# Antibody variants against head decoration protein

An aspartate in a surface loop of head decoration protein sat where the two chains of an antibody Fv met, within reach of side chains from both. The site around it consisted mostly of loops, with a helix and strand residues alongside. All structures and effects on binding were computed by a model, and none was measured.

Target sequence: MKMFEQIGEFTPDSLITSEDFSILKEGIGLKAGQGVLKRGSLIVKSEKAGYLAGTADIEGKIFGILTDDTDTGADAAGDNIPAVCYQTGNFNRAAVIVAEGATVDTYEDDMKAVSLFLRNVQKYE

Starting antibody: VH: QVQLVQSGAEVKKPGASVKVSCKAFGYTFTDLMIHWVRQAPGQGLEWVGWISPKYGITNYAQKFQGRVTMTRDTSISTAYMELSRLRSDDTAVYYCARRLSDDRGLGIWGQGTMVTVSS VL: DIQMTQSPSSVSASVGDRVTIACRASESIRDHLNWYQQRPGKAPQLLIYAASNLQSGVPSRFSGSGSGTDFTLTINSLQPEDFATYYCQQYFGSSRTFGGGTKLEIK

Predicted complex (target, then binder):
């Protein structure tokens, strides 16, 4: 059983679209050599490691959305880098990041199945 | 026992198409991408492309763009590679392969399918 | 696509020798390089991943090194079963380009 996740602060960026969600987070080891993965990156789990969704040669299962920028380094050799992902929530479709050449829409049904919901953010002003 | 089993040898005339199959055993077919690699007689390995079995997304080497089509049927755990407008320099053994379980290089290879293109 | 250049194209060596095979990428691939061994009539087998990590079951006489654009495969104390063709392969981008191969002949 995971510990309670603290809701320590409101996240003001455009990634999360609703404050009425229960914030669930879980740790994962990100595979080394993916460079800097930005907050909002969709992470798939392949065996024991997390990858940016759409990474060539990697299928994986939807794990979550990365909470913070994480530098995984340049080299594939090395230990996984600890990171934290949102496990549930309502997310701005335009702010969720996948690998170059991929589109987040490909993953939407699988994301929905694990309670990661994509929304279109209305423009103000 | 993870394995990839390919369809049998093919003999084709120039201008025809060939479709090679690759059936997966011993793992969940949709968990890992399938790569296709060919090797002409006496020559090196040449990557043709990959397909995501789960999503059907493909990526082809530039040399094969417009002539290769990769598909799959998840109900029978089988990937396909179709090469059209065949010419004699397409004569090769065609392999399907997948990465190893620890996300390493291509560690599981099919037995290969010889495709011969001759007039 | 990233081009991979292997040298030499063939090498002849004796049992017990040390052999070094080079692979060069047309642009930086960091450490995203695999080495394969292919025996005649067989599918390739993975030897080394991430430039320097030995795949399970590969004898310790094999080692890999390099980063960026220049990589080497070294076989220490060559054995008769090492007669094969060796290929490097990059996996940095979306493509999976192979080197041209190095045929190792043992006398």
């Amino acid at each position: 059983m995971k510990m309670f996740e603290q809701i320590g602060e409101f996240t003001p960026d455009s990634l999360i679209t609703s404050e009425d969600f229960s914030i669930l987070k879980e740790g994962i080891g990100l595979k080394a050599g993916q460079g800097v993965l930005k907050r909002g990156s969709l992470i798939v789990k392949s065996e024991k490691a997390g990858y940016l969704a759409g990474t060539a040669d990697i299928e994986g299962k939807i794990f979550g959305i990365l909470t913070d920028d994480t530098d995984t380094g340049a080299d594939a050799a090395g230990d996984n880098i600890p990171a934290v992902c949102y496990q549930t929530g309502n997310f701005n479709r335009a702010a969720v990041i996948v690998a170059e050449g991929a589109t987040v829409d490909t993953y939407e049904d699988d994301m929905k199945a694990v309670s990661l919901f994509l929304r279109n953010v209305q423009k103000y002003e | 026992q993870v394995q990839l089993v390919q369809s049998g040898a093919e003999v084709k005339k120039p201008g025809a198409s060939v479709k090679v199959s690759c059936k997966a055993f011993g793992y969940t077919f949709t968990d890992l991408m399938i790569h296709w690699v060919r090797q002409a007689p006496g020559q090196g390995l040449e990557w043709v492309g990959w397909i995501s079995p789960k999503y059907g997304i493909t990526n082809y080497a530039q040399k094969f763009q417009g002539r290769v089509t990769m598909t799959r049927d998840t109900s029978i755990s089988t990937a396909y590679m179709e090469l059209s407008r065949l010419r004699s320099d397409d004569t090769a053994v065609y392999y399907c392969a997948r990465r190893l379980s620890d996300d390493r290089g291509l560690g599981i290879w099919g037995q290969g399918t010889m495709v011969t293109v001759s007039s | 696509d990233i081009q991979m250049t292997q040298s030499p194209s063939s090498v002849s060596a004796s049992v017990g020798d040390r052999v070094t095979i080079a692979c060069r990428a047309s642009e930086s691939i960091r450490d995203h390089l695999n080495w394969y061994q292919q025996r005649p009539g067989k599918a390739p087998q993975l030897l080394i991943y991430a430039a320097s990590n030995l795949q399970s079951g590969v004898p310790s006489r094999f080692s890999g090194s390099g980063s960026g654009t220049d990589f080497t495969l070294t076989i220490n104390s060559l054995q008769p079963e090492d007669f094969a063709t060796y290929y490097c392969q990059q996996y940095f981008g979306s493509s999976r380009t192979f080197g041209g191969g190095t045929k190792l002949e043992i006398k």

Residues were numbered sequentially along each chain, which made that aspartate target Asp57. Each design was built on and compared with the current lead, initially the starting antibody.

## Design 1: heavy-chain Arg99Pro/light-chain Arg30Leu

Predicted engagement of the target by the Arg99Pro/Arg30Leu variant waned sharply. Heavy-chain Arg99 in CDR-H3 had hydrogen-bonded to target Ser46 and rested against Asp57 and Ile58, while light-chain Arg30 in CDR-L1 had touched target Ala74. The variant could not be placed reliably. Proline lacks arginine's reach and hydrogen-bond donors, but this design did not separate the two changes.

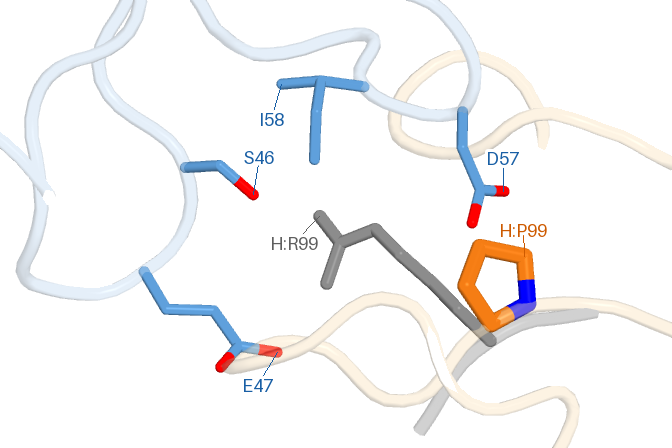
Heavy-chain Arg99Pro overlaid on the earlier pose, with the old side chain gray, the new one orange, and target Ser46, Glu47, Asp57 and Ile58 blue. Here and below, any dashes link polar atoms that lie close in one sampled model; only those that persist from model to model count as bonds in the text.

## Design 2: heavy-chain Asp103Lys

With Asp103Lys, the antibody was predicted to bind far more loosely. The CDR-H3 aspartate had only grazed target Lys31, and the variant had no dependable binding position. A positive charge near that lysine may have been repelled, although so slight a contact hardly explained the size of the loss.

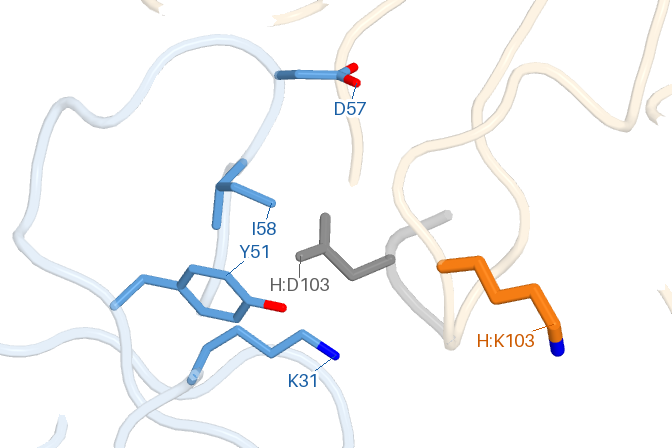
Heavy-chain Asp103Lys overlaid on the earlier pose, with target Lys31, Tyr51, Asp57 and Ile58.

## Design 3: heavy-chain Arg99Asn

In the prediction, Arg99Asn appeared to compromise binding severely, and the geometry of the complex became uncertain. Asparagine is polar but short and uncharged, so it probably could not replace an arginine spanning target Ser46, Asp57 and Ile58 in an acidic neighbourhood.

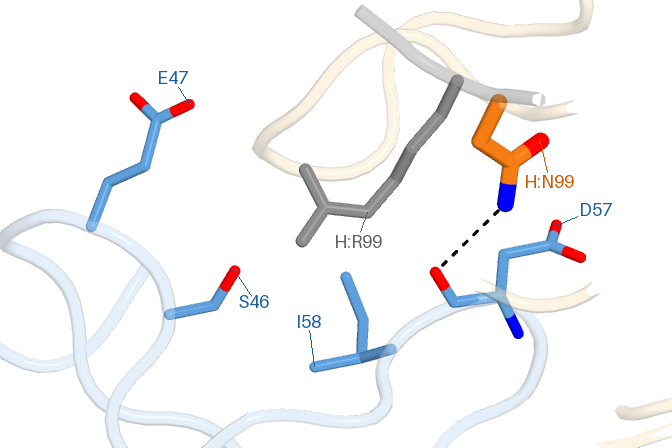
Heavy-chain Arg99Asn beside target Ser46, Glu47, Asp57 and Ile58.

## Design 4: heavy-chain Arg104Glu

The computed verdict on Arg104Glu was that it was inconsequential, and the starting antibody remained the current lead. This CDR-H3 arginine had merely brushed target Asp57, and glutamate made no lasting contact. The position seemed peripheral enough to tolerate a charge reversal.

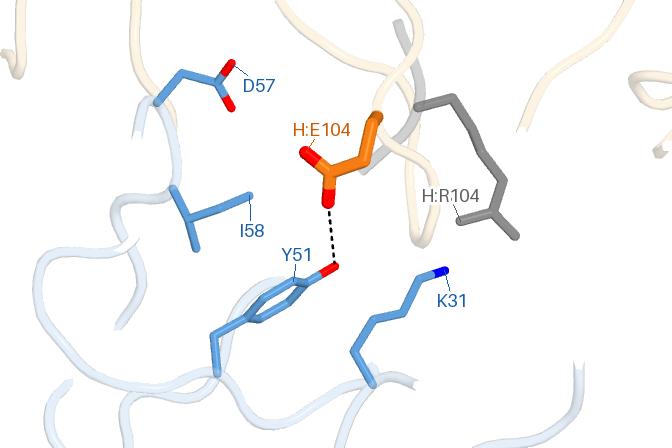
Heavy-chain Arg104Glu with target Lys31, Tyr51, Asp57 and Ile58.

## Design 5: heavy-chain Met33Phe

In the Met33Phe variant, the modelled interaction was strengthened, and the change was carried forward. Methionine in CDR-H1 had lain against target Asp57 and Ile58, whereas phenylalanine covered the whole stretch from Ala56 to Glu59. The broad, rigid ring probably gave this loop a better surface to rest on. That apparently outweighed losing the contact of light-chain Ala50 with target Ala76 and the hydrogen bond from light-chain Arg96 to the target Ala56 backbone.

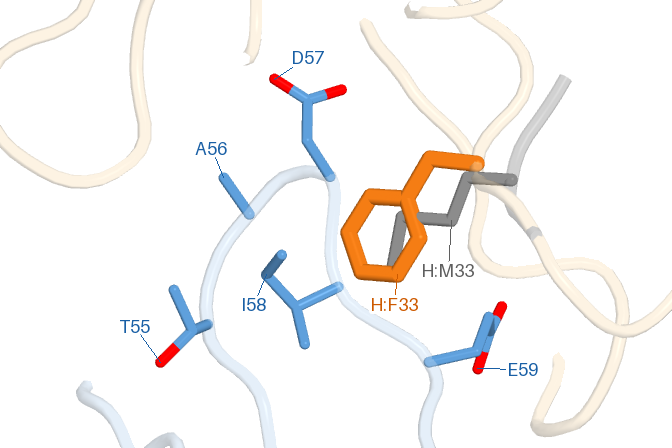
Heavy-chain Met33Phe beside the target loop from Thr55 to Glu59.

## Design 6: light-chain Asp31Thr

Against the current lead, Asp31Thr gave stronger predicted binding and was kept. The CDR-L1 aspartate had hydrogen-bonded to the backbone of target Ala76 and Ala77, but sat close to the like charge of target Asp75. Threonine retained the Ala76 bond and formed one with Asp75, plausibly turning a repulsion into an attraction. Nearby, light-chain Arg30 and His32 gained contacts with target Gly33, and light-chain Ala50 returned to target Ala76.

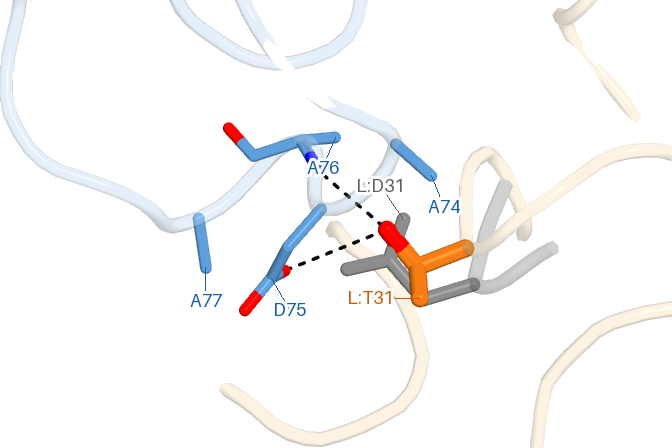
Light-chain Asp31Thr with target Ala74, Asp75, Ala76 and Ala77.

## Design 7: heavy-chain His35Tyr

Modelled engagement of the target by the His35Tyr variant waned. Both side chains at this CDR-H1 position touched and hydrogen-bonded to target Asp57, so the differences lay elsewhere. Heavy-chain Arg99 traded a salt bridge with Asp57 for a hydrogen bond to target Ser46, and heavy-chain Asp102 lost its bond to Ser46 and its contact with target Tyr51. The larger ring may have nudged CDR-H3 aside.

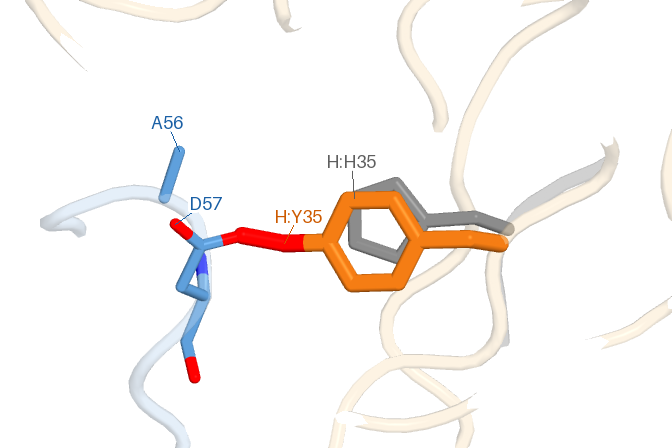
Heavy-chain His35Tyr beside target Ala56 and Asp57.

## Design 8: light-chain Arg96Val

With Arg96Val, the antibody was expected to hold the target much more loosely. In the current lead, this CDR-L3 arginine was again modelled donating a hydrogen bond to the target Ala56 backbone. Valine, short and nonpolar, made no consistent contact. Heavy-chain Asp102 also lost contacts with target Ser46, Glu47 and Tyr51, suggesting that the arginine helped seat both chains.

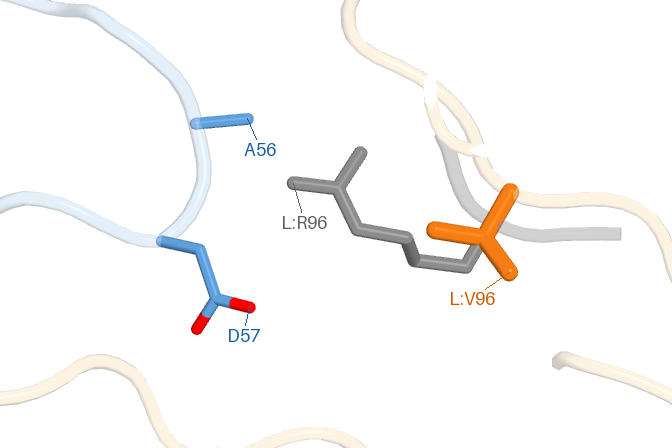
Light-chain Arg96Val with target Ala56 and Asp57.

## Design 9: heavy-chain Asp102Tyr/light-chain His32Asp

As modelled, Asp102Tyr/His32Asp appeared to compromise binding greatly, leaving no trustworthy arrangement of the complex. Heavy-chain Asp102 in CDR-H3 had hydrogen-bonded to target Ser46 amid Glu47, Tyr51 and Ile58. Light-chain His32 in CDR-L1 had bonded to the target Gly33 backbone and touched Ala76. Tyrosine may have been too bulky, or aspartate poorly suited to an acidic target, but neither change was tested alone.

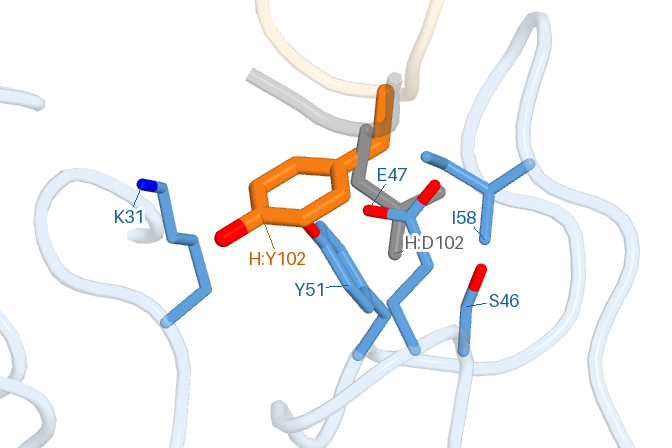
Heavy-chain Asp102Tyr among target Lys31, Ser46, Glu47, Tyr51 and Ile58.

## Design 10: heavy-chain Tyr55Val

Tyr55Val was computed to be highly detrimental, and the variant's placement was unreliable. The CDR-H2 tyrosine had leaned on Thr106 and Tyr107 of the target helix and hydrogen-bonded to Asp110. Valine has neither the ring nor the hydroxyl, so it presumably gave up both kinds of contact.

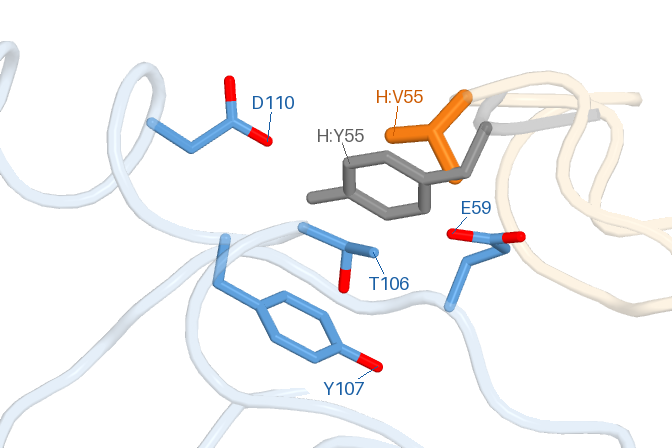
Heavy-chain Tyr55Val with target Glu59, Thr106, Tyr107 and Asp110.

## Design 11: light-chain Asn53Arg

In the Asn53Arg variant, the predicted interaction was strengthened, making it the current lead. Asparagine in CDR-L2 had scarcely reached target Ala77, while arginine lay against it and hydrogen-bonded to its backbone. The extra length probably brought a donor within range of the loop. Light-chain Thr31 also settled against target Asp75, although heavy-chain Asp102 drew away from target Ile58.

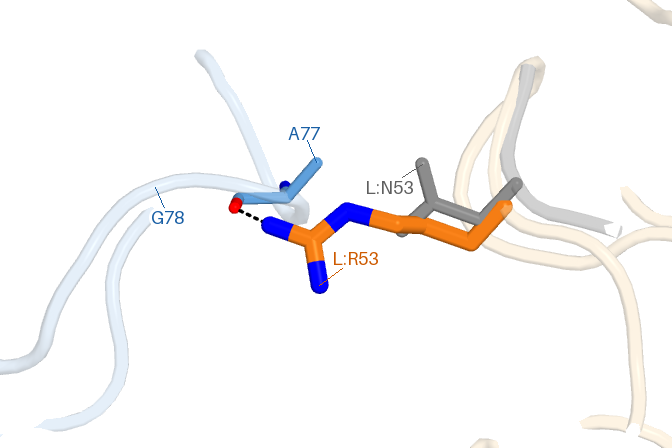
Light-chain Asn53Arg beside target Ala77 and Gly78.

## Design 12: heavy-chain Arg99Asn/light-chain His32Leu

Compared with the current lead, Arg99Asn/His32Leu gave weaker predicted binding. Heavy-chain Asn99 still touched and hydrogen-bonded to target Asp57, but light-chain Leu32 lost histidine's bond to the target Gly33 backbone and only skimmed Gly33 and Ala76. Among other shifts, light-chain Thr31 lost its bond to target Asp75, and heavy-chain Lys54 exchanged its salt bridge with target Asp110 for hydrogen bonds to Glu59 and Gly60. Design 3 made Arg99Asn a likely contributor, though its share here was unresolved.

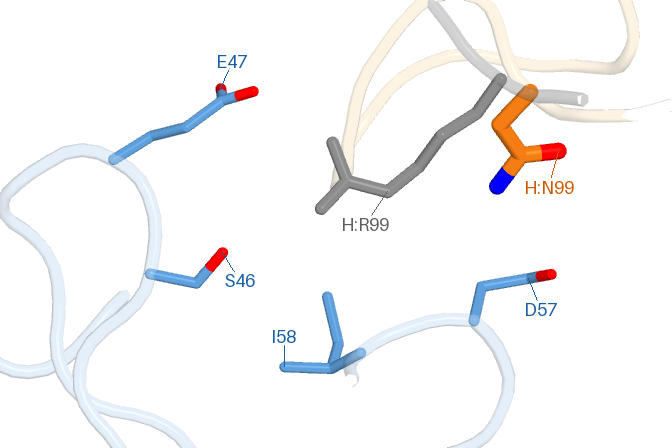
Heavy-chain Arg99Asn with target Ser46, Glu47, Asp57 and Ile58.

## Design 13: light-chain Thr31Trp

Predicted engagement by the Thr31Trp variant fell steeply. Tryptophan rested on target Ala76 but made neither of threonine's hydrogen bonds, to Asp75 and the Ala76 backbone. Neighbouring light-chain His32 lost hold of target Gly33, suggesting that the large ring disturbed the fit of CDR-L1. A salt bridge gained between light-chain Arg96 and target Asp57 did not compensate.

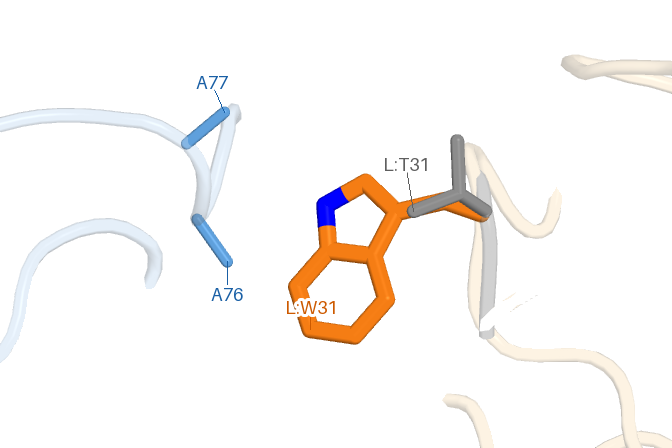
Light-chain Thr31Trp near target Ala76 and Ala77, with the earlier antibody overlaid on the new pose.

## Design 14: light-chain Ser94Gly

With Ser94Gly, the antibody was predicted to bind much like the current lead, and the change was not kept. Both residues at this CDR-L3 position made only glancing contact with target Ala56, so the hydroxyl apparently contributed little.

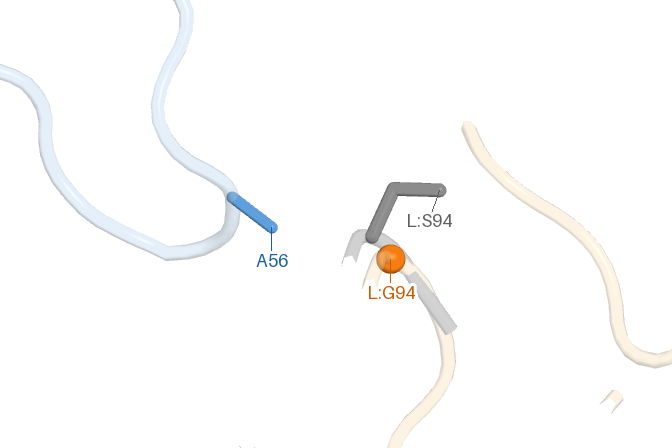
Light-chain Ser94Gly near target Ala56.

## Design 15: heavy-chain Leu32His/Ser101Val

In the prediction, Leu32His/Ser101Val appeared to boost binding, and both changes were carried forward. Heavy-chain His32 in CDR-H1 stayed at the fringe, near target Glu47 and Glu59. Heavy-chain Val101 in CDR-H3 pressed against Glu47, which serine had hardly touched. Heavy-chain Lys54 and Tyr55 closed onto target Glu59, and heavy-chain Asp102 exchanged its packing against target Glu47 for a backbone hydrogen bond with Lys31. Valine may have suited the nonpolar stem of Glu47, but neither change could be credited alone.

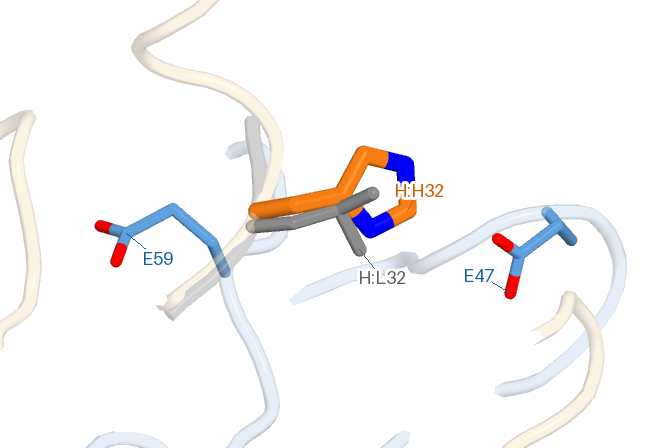
Heavy-chain Leu32His with target Glu47 and Glu59.

## Design 16: heavy-chain Asp31Trp/Tyr55Val

The computed verdict on Asp31Trp/Tyr55Val was strongly unfavorable. Tryptophan in CDR-H1, like the aspartate before it, only grazed target Glu59. Valine lost all of tyrosine's contacts with target Glu59, Thr106, Tyr107 and Asp110. Given design 10, Tyr55Val was the likelier cause, and the effect of Asp31Trp remained unknown.

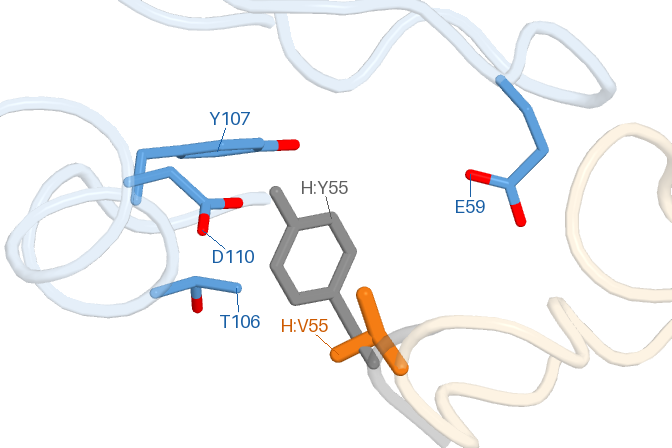
Heavy-chain Tyr55Val beside target Glu59, Thr106, Tyr107 and Asp110.

## The final antibody

Design 15 was the best overall, with far stronger predicted binding than the start and a confidently modelled interface. It carried heavy-chain Leu32His/Met33Phe/Ser101Val and light-chain Asp31Thr/Asn53Arg.

Final sequence: VH: QVQLVQSGAEVKKPGASVKVSCKAFGYTFTDHFIHWVRQAPGQGLEWVGWISPKYGITNYAQKFQGRVTMTRDTSISTAYMELSRLRSDDTAVYYCARRLVDDRGLGIWGQGTMVTVSS VL: DIQMTQSPSSVSASVGDRVTIACRASESIRTHLNWYQQRPGKAPQLLIYAASRLQSGVPSRFSGSGSGTDFTLTINSLQPEDFATYYCQQYFGSSRTFGGGTKLEIK

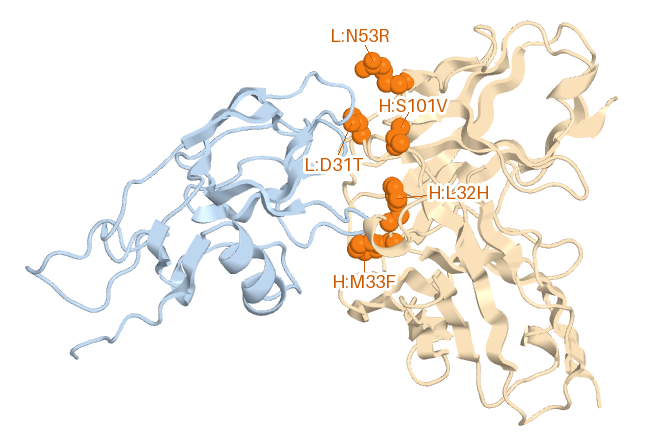
The final complex, with the target pale blue, the antibody pale orange, and side chains that differ from the start as orange spheres.

## What the predictions favored

Along the target loop from Ala56 to Glu59, the predictions favored aromatic packing from heavy-chain Phe33 and Trp50, supported by hydrogen bonds from heavy-chain His35 and two long arginines, heavy-chain Arg99 and light-chain Arg96. The target helix was best served by the ring and hydroxyl of heavy-chain Tyr55, with heavy-chain Lys54 pairing with target Asp110.

At target Asp75 to Ala77 and nearby Gly33, they favored hydrogen-bond donors of suitable length: small, neutral light-chain Thr31, its neighbour His32, and far-reaching light-chain Arg53. Near target Glu47, heavy-chain His32 and Val101 were favored as a pair.

The predictions argued against shortening heavy-chain Tyr55, heavy-chain Arg99 or light-chain Arg96. They also disfavored tyrosine at heavy-chain position 35, lysine at heavy-chain position 103, and an acidic or bulky residue at light-chain position 31.